The target is a SlyX family protein. The site considered here consists of two helical stretches and the loop between them, a surface that mixes nonpolar side chains with many acidic ones.

Target sequence: MARPNTRFELTVQDMDLIESALHTQKQALCDQLCEMTQPDEDLKSDLSDIQELLGRLHNQKEFYRPTTAPYVGG

The starting binder was an antibody Fv: VH: QVQLVQSGAEVKKPGASVKVSCKASGYTNTFSYSNWMRQAPGQGLEWMGWISPLNLKTTYADKFQGRVTFTLDTSISTAYMELSRLRSDDTAVYYCARISRDTANLAYWGQGTLVTVSS VL: DVVMTQSPLSLPVTLGQPASISCRSSQSLLLDDGDNSLHWYLQKPGQSPQLLIYLASNRVSGVPDRFSGSGSGTDFTLKISRVEAEDVGVYYCMQKLKGRRTFGQGTKLEIK

Structure prediction before any mutation:
């Protein structure tokens, strides 16, 4: 019955913390992949997902505001 | 030296659930998917799915979707597989496995856990 | 999903003779980098499976050189040049595409 919340309100400071955590995880994943003789394709896909998210967050952090009111559930 | 040690054998009745644990030690890769397989008596290996330590994302083979749940407790390096609504044809040895960095393939296997489902 | 078909399913062999196991996939296992995502496992009696060959032709460290893998695309072969008693067990091919794995039915190698 309950529907998970799909929209969140975050401050610029919250976004900075999220990006910092993602950069830390990205670096750790890169370090592991560099140590593998045969790089794991699943982990390479995970790295690609993190990089794409970082790109989207950077673009949106520049104080982008949606043109419609966000849905806040929960 | 890498070891995957699984929980002990289980006997269950139809309709029950079982939860098998798999504790890793000596593993140097921080990020390694935990894979689960099973093997019914006299039958072949069957992949059940995996769980990612990065975001707890799971993939289940279609046959098990809706009945199996994988979880992790990273603080004790332990993966769990729970299979619900057990049937007699779920009687099998269940294995966990993880990749090696040299092959990026399932080189480390647990010893297997026999789950017997009988009325 | 990708179906893996092994033949033969039962393989009685005389000690010292060669053995050959075929594995065929329903889809190409050729990856963008030129590798084939086809891997071979041996399960000795009473043991967990062990990886023998990865990416069609690479032997895992410690695997004797009498084992060799070949093939590309949809057809793959595992060969044992001279079968020894310790080679008894069930051999599985396994594919991994898009994060999903499928095993063949297995080939039981026995000494006759």

Numbering is sequential along each chain and follows no antibody scheme. All structures were generated by a model, and effects on binding were predicted from them rather than measured.

At the start, heavy-chain F31 lay against target A28, L29, Q32 and L43, while CDR-H3 followed the target loop from M36 to D40. Heavy-chain Y33 hydrogen-bonded to target D46, and light-chain K96 formed salt bridges with target D40 and D42. Each trial was built on, and compared with, the best design so far, called the template.

## Trial 1

Heavy-chain Y33R+R101M was predicted to improve binding and became the template. Arginine replaced tyrosine's hydrogen bond to target D46 with salt bridges to D42 and D46, a natural match for an acidic patch. Methionine kept the contact with target M36 and the backbone bond to T37, lost the one to Q38, and added packing against Q32 and E35. Either substitution could account for the gain.

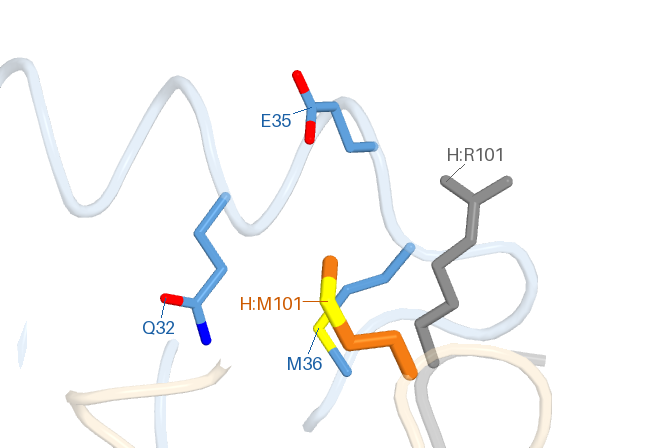
Heavy-chain R101M near target Q32, E35 and M36, with the old side chain gray, the new one orange and target residues blue. Only one of the repeated predictions is pictured each time, with dashes for its possible hydrogen bonds; the description keeps to bonds found in a majority of the models.

## Trial 2

With heavy-chain S100W+D102T, predicted affinity fell sharply. The original residues had only grazed the target loop, and the variant could not be placed reliably. Tryptophan's bulk may have disturbed CDR-H3, but the contacts do not establish a cause.

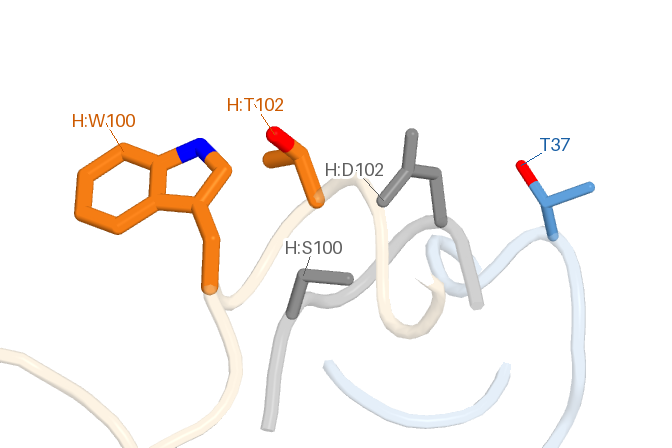
Heavy-chain S100W+D102T near target T37, laid onto the template's pose.

## Trial 3

Heavy-chain F31P+R33Q gave a large predicted loss. No dependable pose emerged. The substitutions removed both the ring resting on target Q25, A28 and L29 and the charge paired with target D42 and D46. Proline also restricts the backbone and might have reshaped CDR-H1.

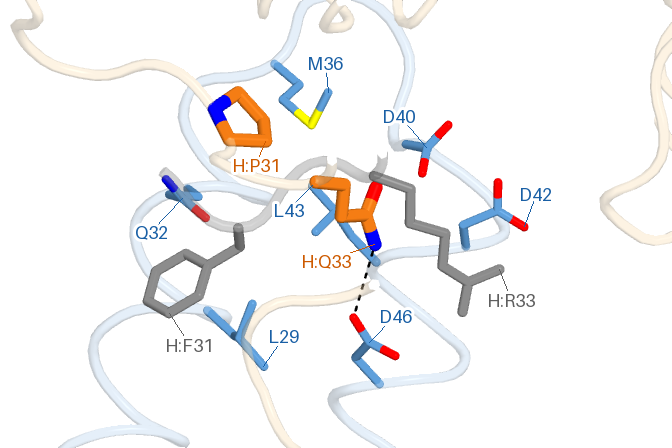
Heavy-chain F31P+R33Q with target L29, Q32, D42 and D46.

## Trial 4

The modelled interface deteriorated greatly with heavy-chain M101I+T103D. Isoleucine, shorter and branched near the backbone, scarcely reached target M36 and lost methionine's other contacts, although heavy-chain D102 took over backbone bonding to target T37. The new aspartate lay against target Q38, but its charge probably sat poorly near so acidic a surface.

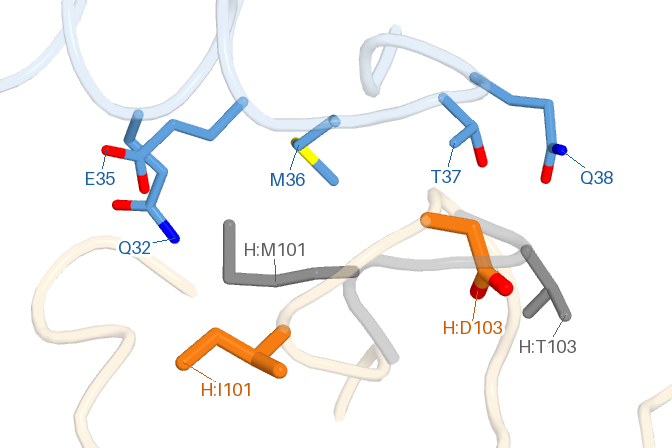
Heavy-chain M101I+T103D beside target Q32 and E35 through Q38.

## Trial 5

The heavy-chain N29R+F31S variant was expected to be a weaker binder. Arginine gave up asparagine's hydrogen bond to target Q32, and serine offered only glancing contacts where phenylalanine had covered the helix. Heavy-chain M101 also lost its backbone bond to target T37.

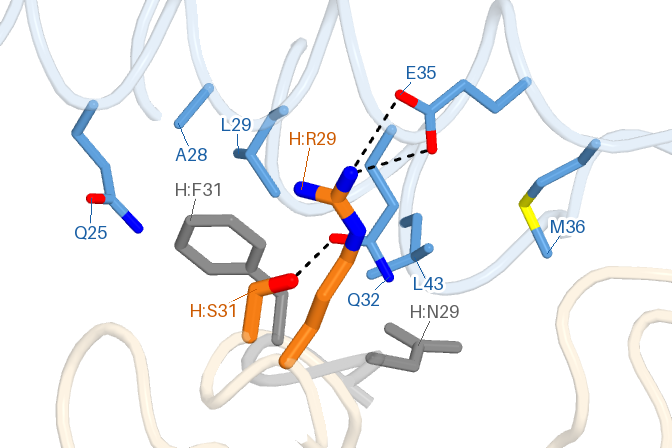
Heavy-chain N29R+F31S facing target Q25, A28, L29 and Q32.

## Trial 6

Heavy-chain F31L+R33N+M101I with light-chain Y54L was predicted to impair binding severely. The model found no convincing placement. The substitutions altered helix packing, the salt bridges to target D42 and D46, and contacts with target M36 and Q38 all at once, so their effects cannot be separated.

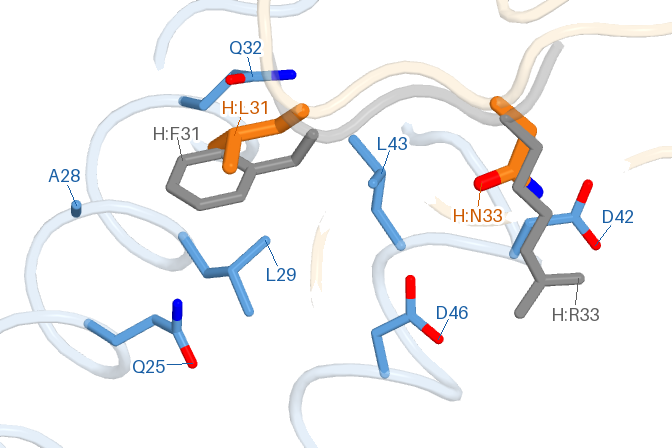
Heavy-chain F31L+R33N on the template's pose, near target A28, L29, D42 and D46.

## Trial 7

Predicted affinity rose with heavy-chain R33Y+S52K, and both substitutions were carried forward. The restored tyrosine packed against target D42 and D46 and hydrogen-bonded to D46. Lysine formed a salt bridge with that same aspartate, which serine had hardly reached, while light-chain R101 paired with target D42. Both acids thus kept positive partners, which plausibly let the tyrosine ring add packing at little cost.

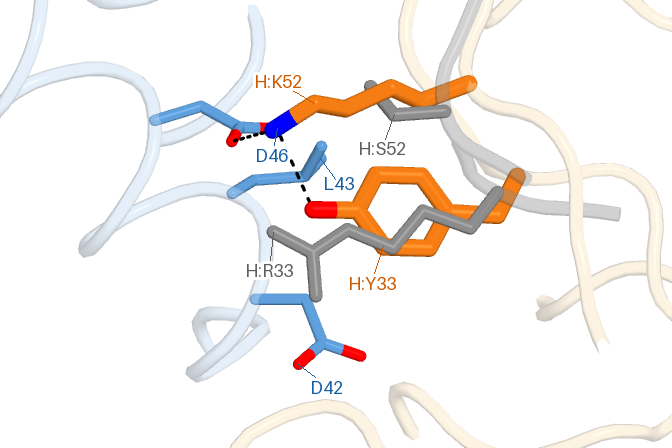
Heavy-chain R33Y+S52K with target D42, L43 and D46.

## Trial 8

Heavy-chain N29L+M101K with light-chain N58K+G99D improved the modelled interface, giving a new template. Leucine kept the contact with target Q32 and extended to M36, a suitably nonpolar partner. Heavy-chain K101 lost packing against target E35 but made backbone bonds to both T37 and Q38. Heavy-chain T28 and F31 also gained backbone bonds to target Q32. The light-chain substitutions made little or no contact, though an indirect contribution remains possible.

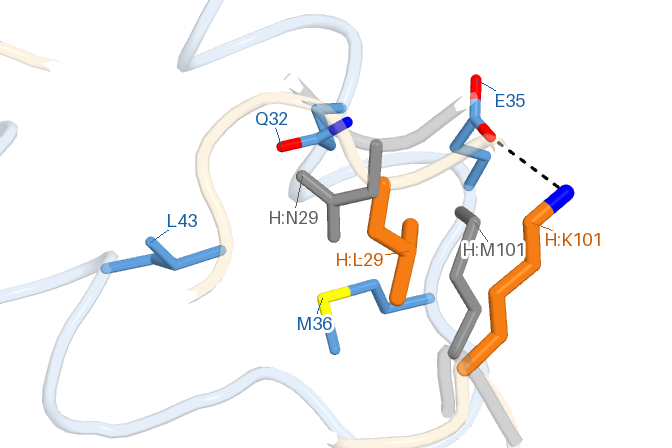
Heavy-chain N29L+M101K around target Q32, E35, M36 and L43.

## Trial 9

Heavy-chain T30K+Y33T brought a predicted loss. Lysine gained a backbone bond to target Q32, but threonine lost tyrosine's hold on target D46 and only brushed D42. The salt bridge from light-chain K96 to target D40 also disappeared. New contacts elsewhere apparently did not compensate.

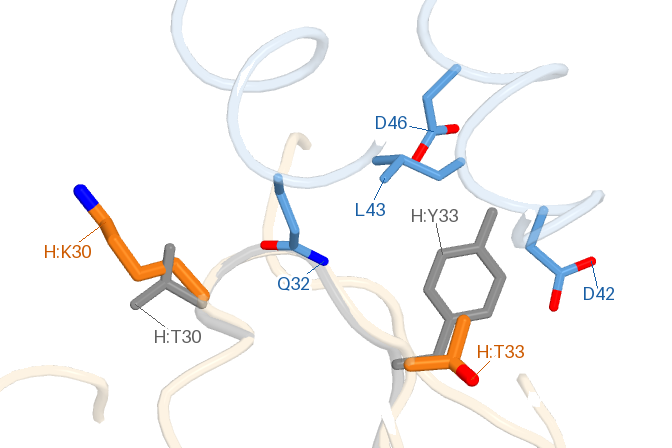
Heavy-chain T30K+Y33T near target Q32, D42, L43 and D46.

## Trial 10

Heavy-chain Y33R+I99T+N105Q with light-chain S37D lowered predicted affinity. Arginine formed a salt bridge with target D46, threonine largely lost isoleucine's packing against target D40, and the other two positions made no steady contact. Heavy-chain Y33R had been part of a gain in trial 1, but may have offered less here, with heavy-chain K52 already paired to target D46.

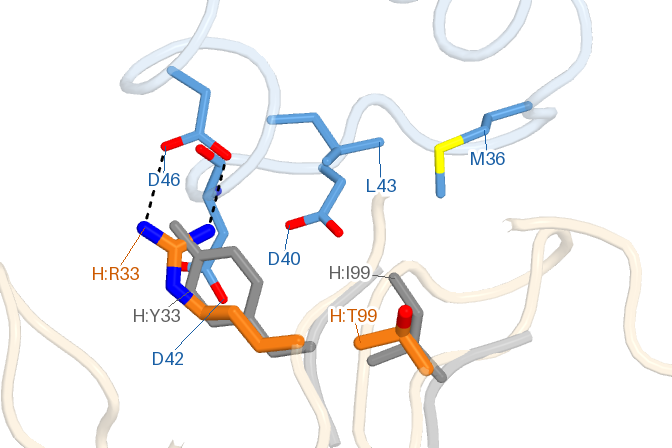
Heavy-chain Y33R+I99T with target D40, D42 and D46.

## Trial 11

Combining heavy-chain I99H+S100L+D102L with light-chain K98H was expected to give a much weaker binder. Its pose was unresolved. The template had used heavy-chain I99 to pack against target D40 and heavy-chain D102 to hydrogen-bond to target T37, so the fit of CDR-H3 may have been disrupted.

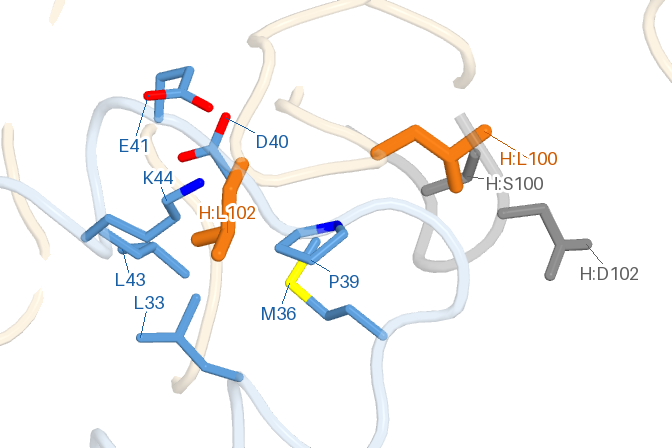
Heavy-chain S100L+D102L overlaid on the template's pose, near target M36, P39 and D40.

## Trial 12

With heavy-chain T30N+D102Y+A104I and light-chain K96R, the modelled interface deteriorated. Arginine preserved both salt bridges, isoleucine added contact with target M36, and asparagine and tyrosine made backbone bonds to target Q32 and T37, respectively. However, heavy-chain T28 lost its bond to target Q32, and heavy-chain K101 and light-chain L55 lost contacts with target Q38. The larger side chains may have displaced their neighbours.

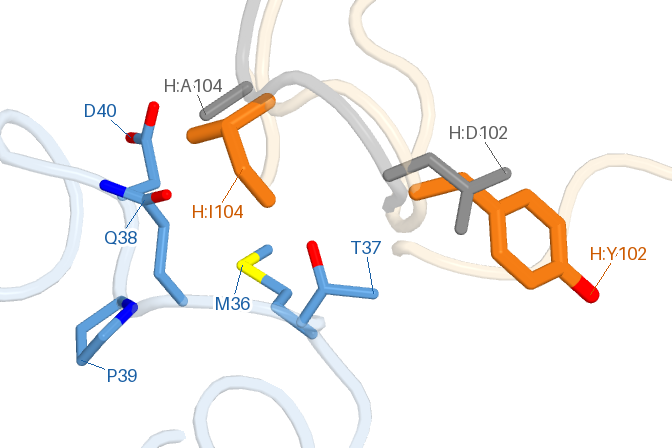
Heavy-chain D102Y+A104I along target M36 through D40.

## Trial 13

Heavy-chain Y33F+K52F+D102Y+A104D caused a steep fall in predicted affinity. No reliable complex was obtained. The phenylalanines lacked the hydroxyl and the charge that had engaged target D46, and the new aspartate might have been repelled by target D40, against which alanine had rested.

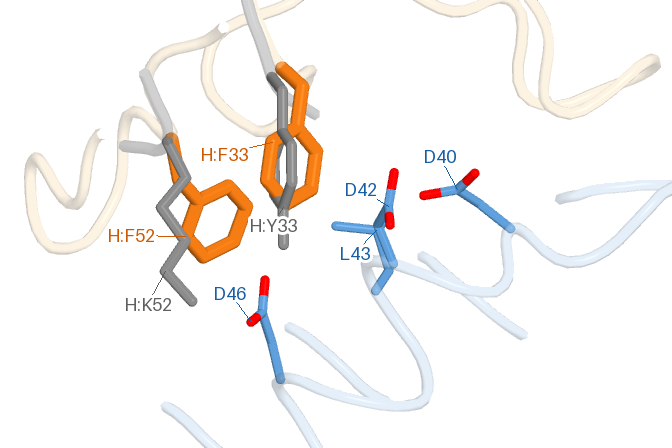
Heavy-chain Y33F+K52F laid onto the template's pose, beside target D42 and D46.

## Trial 14

Heavy-chain L54Y+I99D was predicted to impair binding greatly. Tyrosine exchanged leucine's packing against target D46 and I50 for a hydrogen bond to D46. Aspartate put a negative charge close to target D40, where isoleucine had packed. Repulsion is a likely contributor, although it was not tested alone.

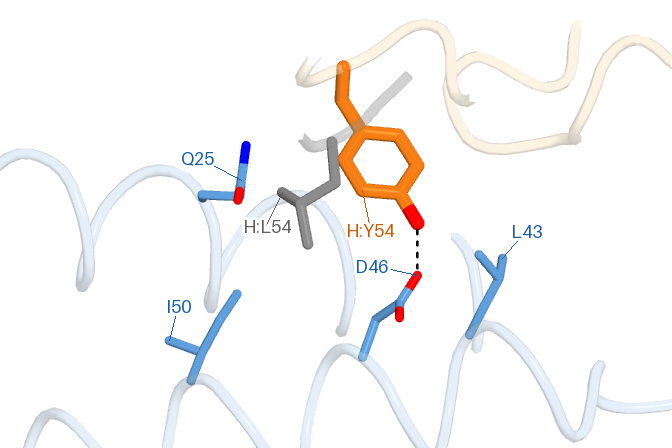
Heavy-chain L54Y among target Q25, L43, D46 and I50.

## Trial 15

Heavy-chain K101W+D102E left predicted affinity about the same, and the template was retained. Tryptophan preserved the packing against target M36 and the backbone bonds to T37 and Q38. Glutamate traded a hydrogen bond to target T37 for a backbone bond to Q38. Reliance on main-chain atoms may explain why this pair was tolerated.

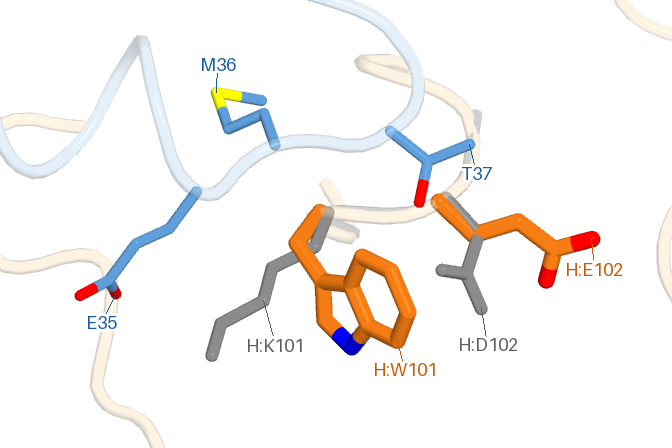
Heavy-chain K101W+D102E beside target E35, M36 and T37.

## Trial 16

Predicted affinity fell with heavy-chain K52N and light-chain L55K. Asparagine reduced the salt bridge with target D46 to a neutral hydrogen bond, while the new lysine hydrogen-bonded to target Q38 in place of leucine's packing. Light-chain K96 also lost its bridge to target D40, so poorer charge pairing is a plausible cause.

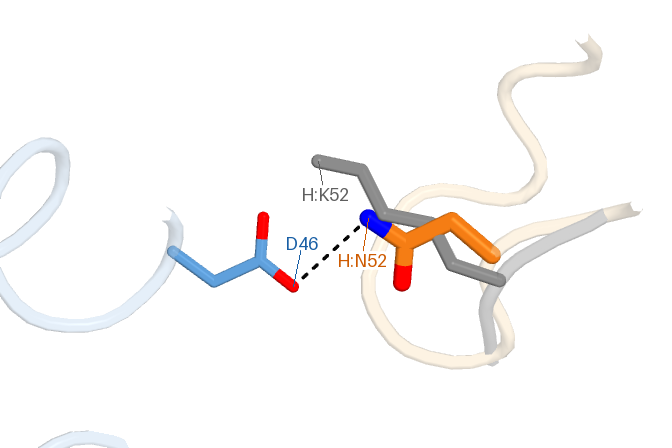
Heavy-chain K52N next to target D46.

## Trial 17

Heavy-chain K52N+K101L produced a large predicted loss. The variant had no trustworthy pose. Two positive charges were removed, including the partner of target D46. Since uncharged methionine and tryptophan had been accommodated at heavy-chain position 101, lost charge there is an incomplete explanation.

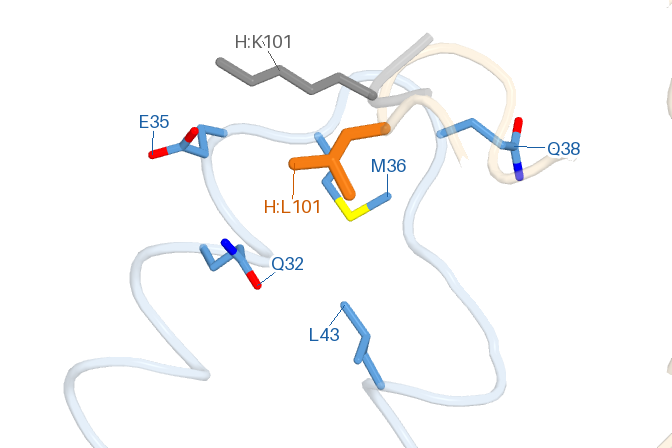
Heavy-chain K101L on the template's pose, near target E35, M36 and Q38.

## Trial 18

Heavy-chain L29V with light-chain R101F was expected to bind more weakly. The shorter valine only skimmed target Q32 and M36, and phenylalanine made no steady contact where arginine had paired with target D42. Either loss could have mattered.

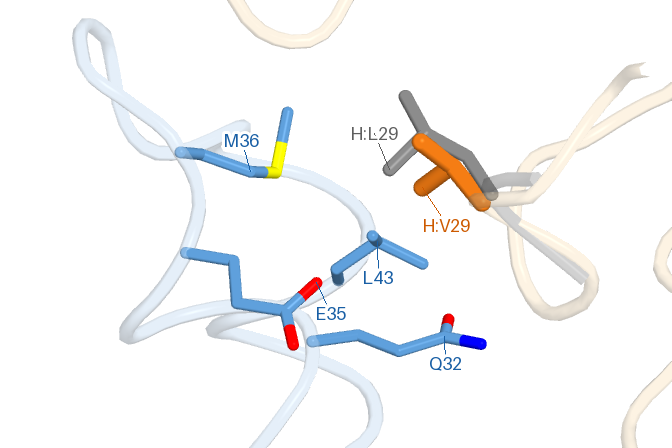
Heavy-chain L29V near target Q32, E35, M36 and L43.

## The resulting design

The best design was the template from trial 8, predicted to bind far better than the start. It differed from the start by heavy-chain N29L+S52K+R101K and light-chain N58K+G99D.

Final sequence: VH: QVQLVQSGAEVKKPGASVKVSCKASGYTLTFSYSNWMRQAPGQGLEWMGWIKPLNLKTTYADKFQGRVTFTLDTSISTAYMELSRLRSDDTAVYYCARISKDTANLAYWGQGTLVTVSS VL: DVVMTQSPLSLPVTLGQPASISCRSSQSLLLDDGDNSLHWYLQKPGQSPQLLIYLASKRVSGVPDRFSGSGSGTDFTLKISRVEAEDVGVYYCMQKLKDRRTFGQGTKLEIK

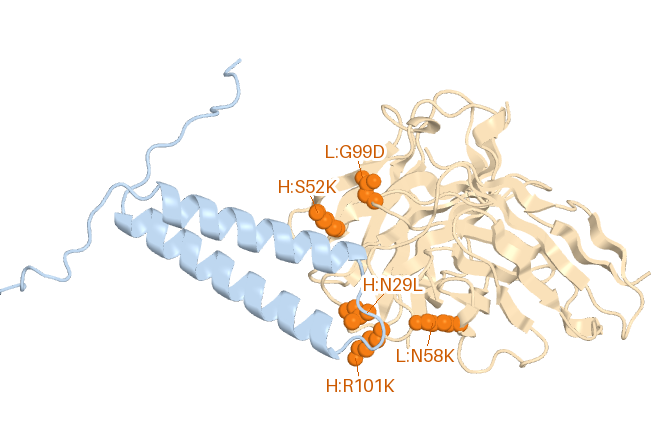
The whole final complex, with the target pale blue, the binder pale orange and side chains that differ from the start as orange spheres.

## What the predictions favor

Because substitutions always came in groups, preferences at single positions are inferences. The predictions favor long, positive side chains facing the target's acids: heavy-chain K52 at target D46, light-chain K96 at target D40 and D42, and light-chain R101 at target D42. Alongside heavy-chain K52, tyrosine appears to suit heavy-chain position 33, supplying both packing and a hydrogen bond.

They also favor nonpolar side chains with enough reach: heavy-chain F31 against the target helices, heavy-chain L29 at target M36, heavy-chain L54 at target I50, and heavy-chain I99 at target D40. Heavy-chain position 101 should cover target M36 while bonding to the loop's backbone, as lysine, methionine and tryptophan did.

The changes to avoid are those that accompanied predicted losses: removing the partners of target D42 and D46, placing acids near target D40, shrinking the aromatic residues at heavy-chain positions 31 and 33, putting leucine or isoleucine at heavy-chain position 101, and enlarging heavy-chain S100 or A104.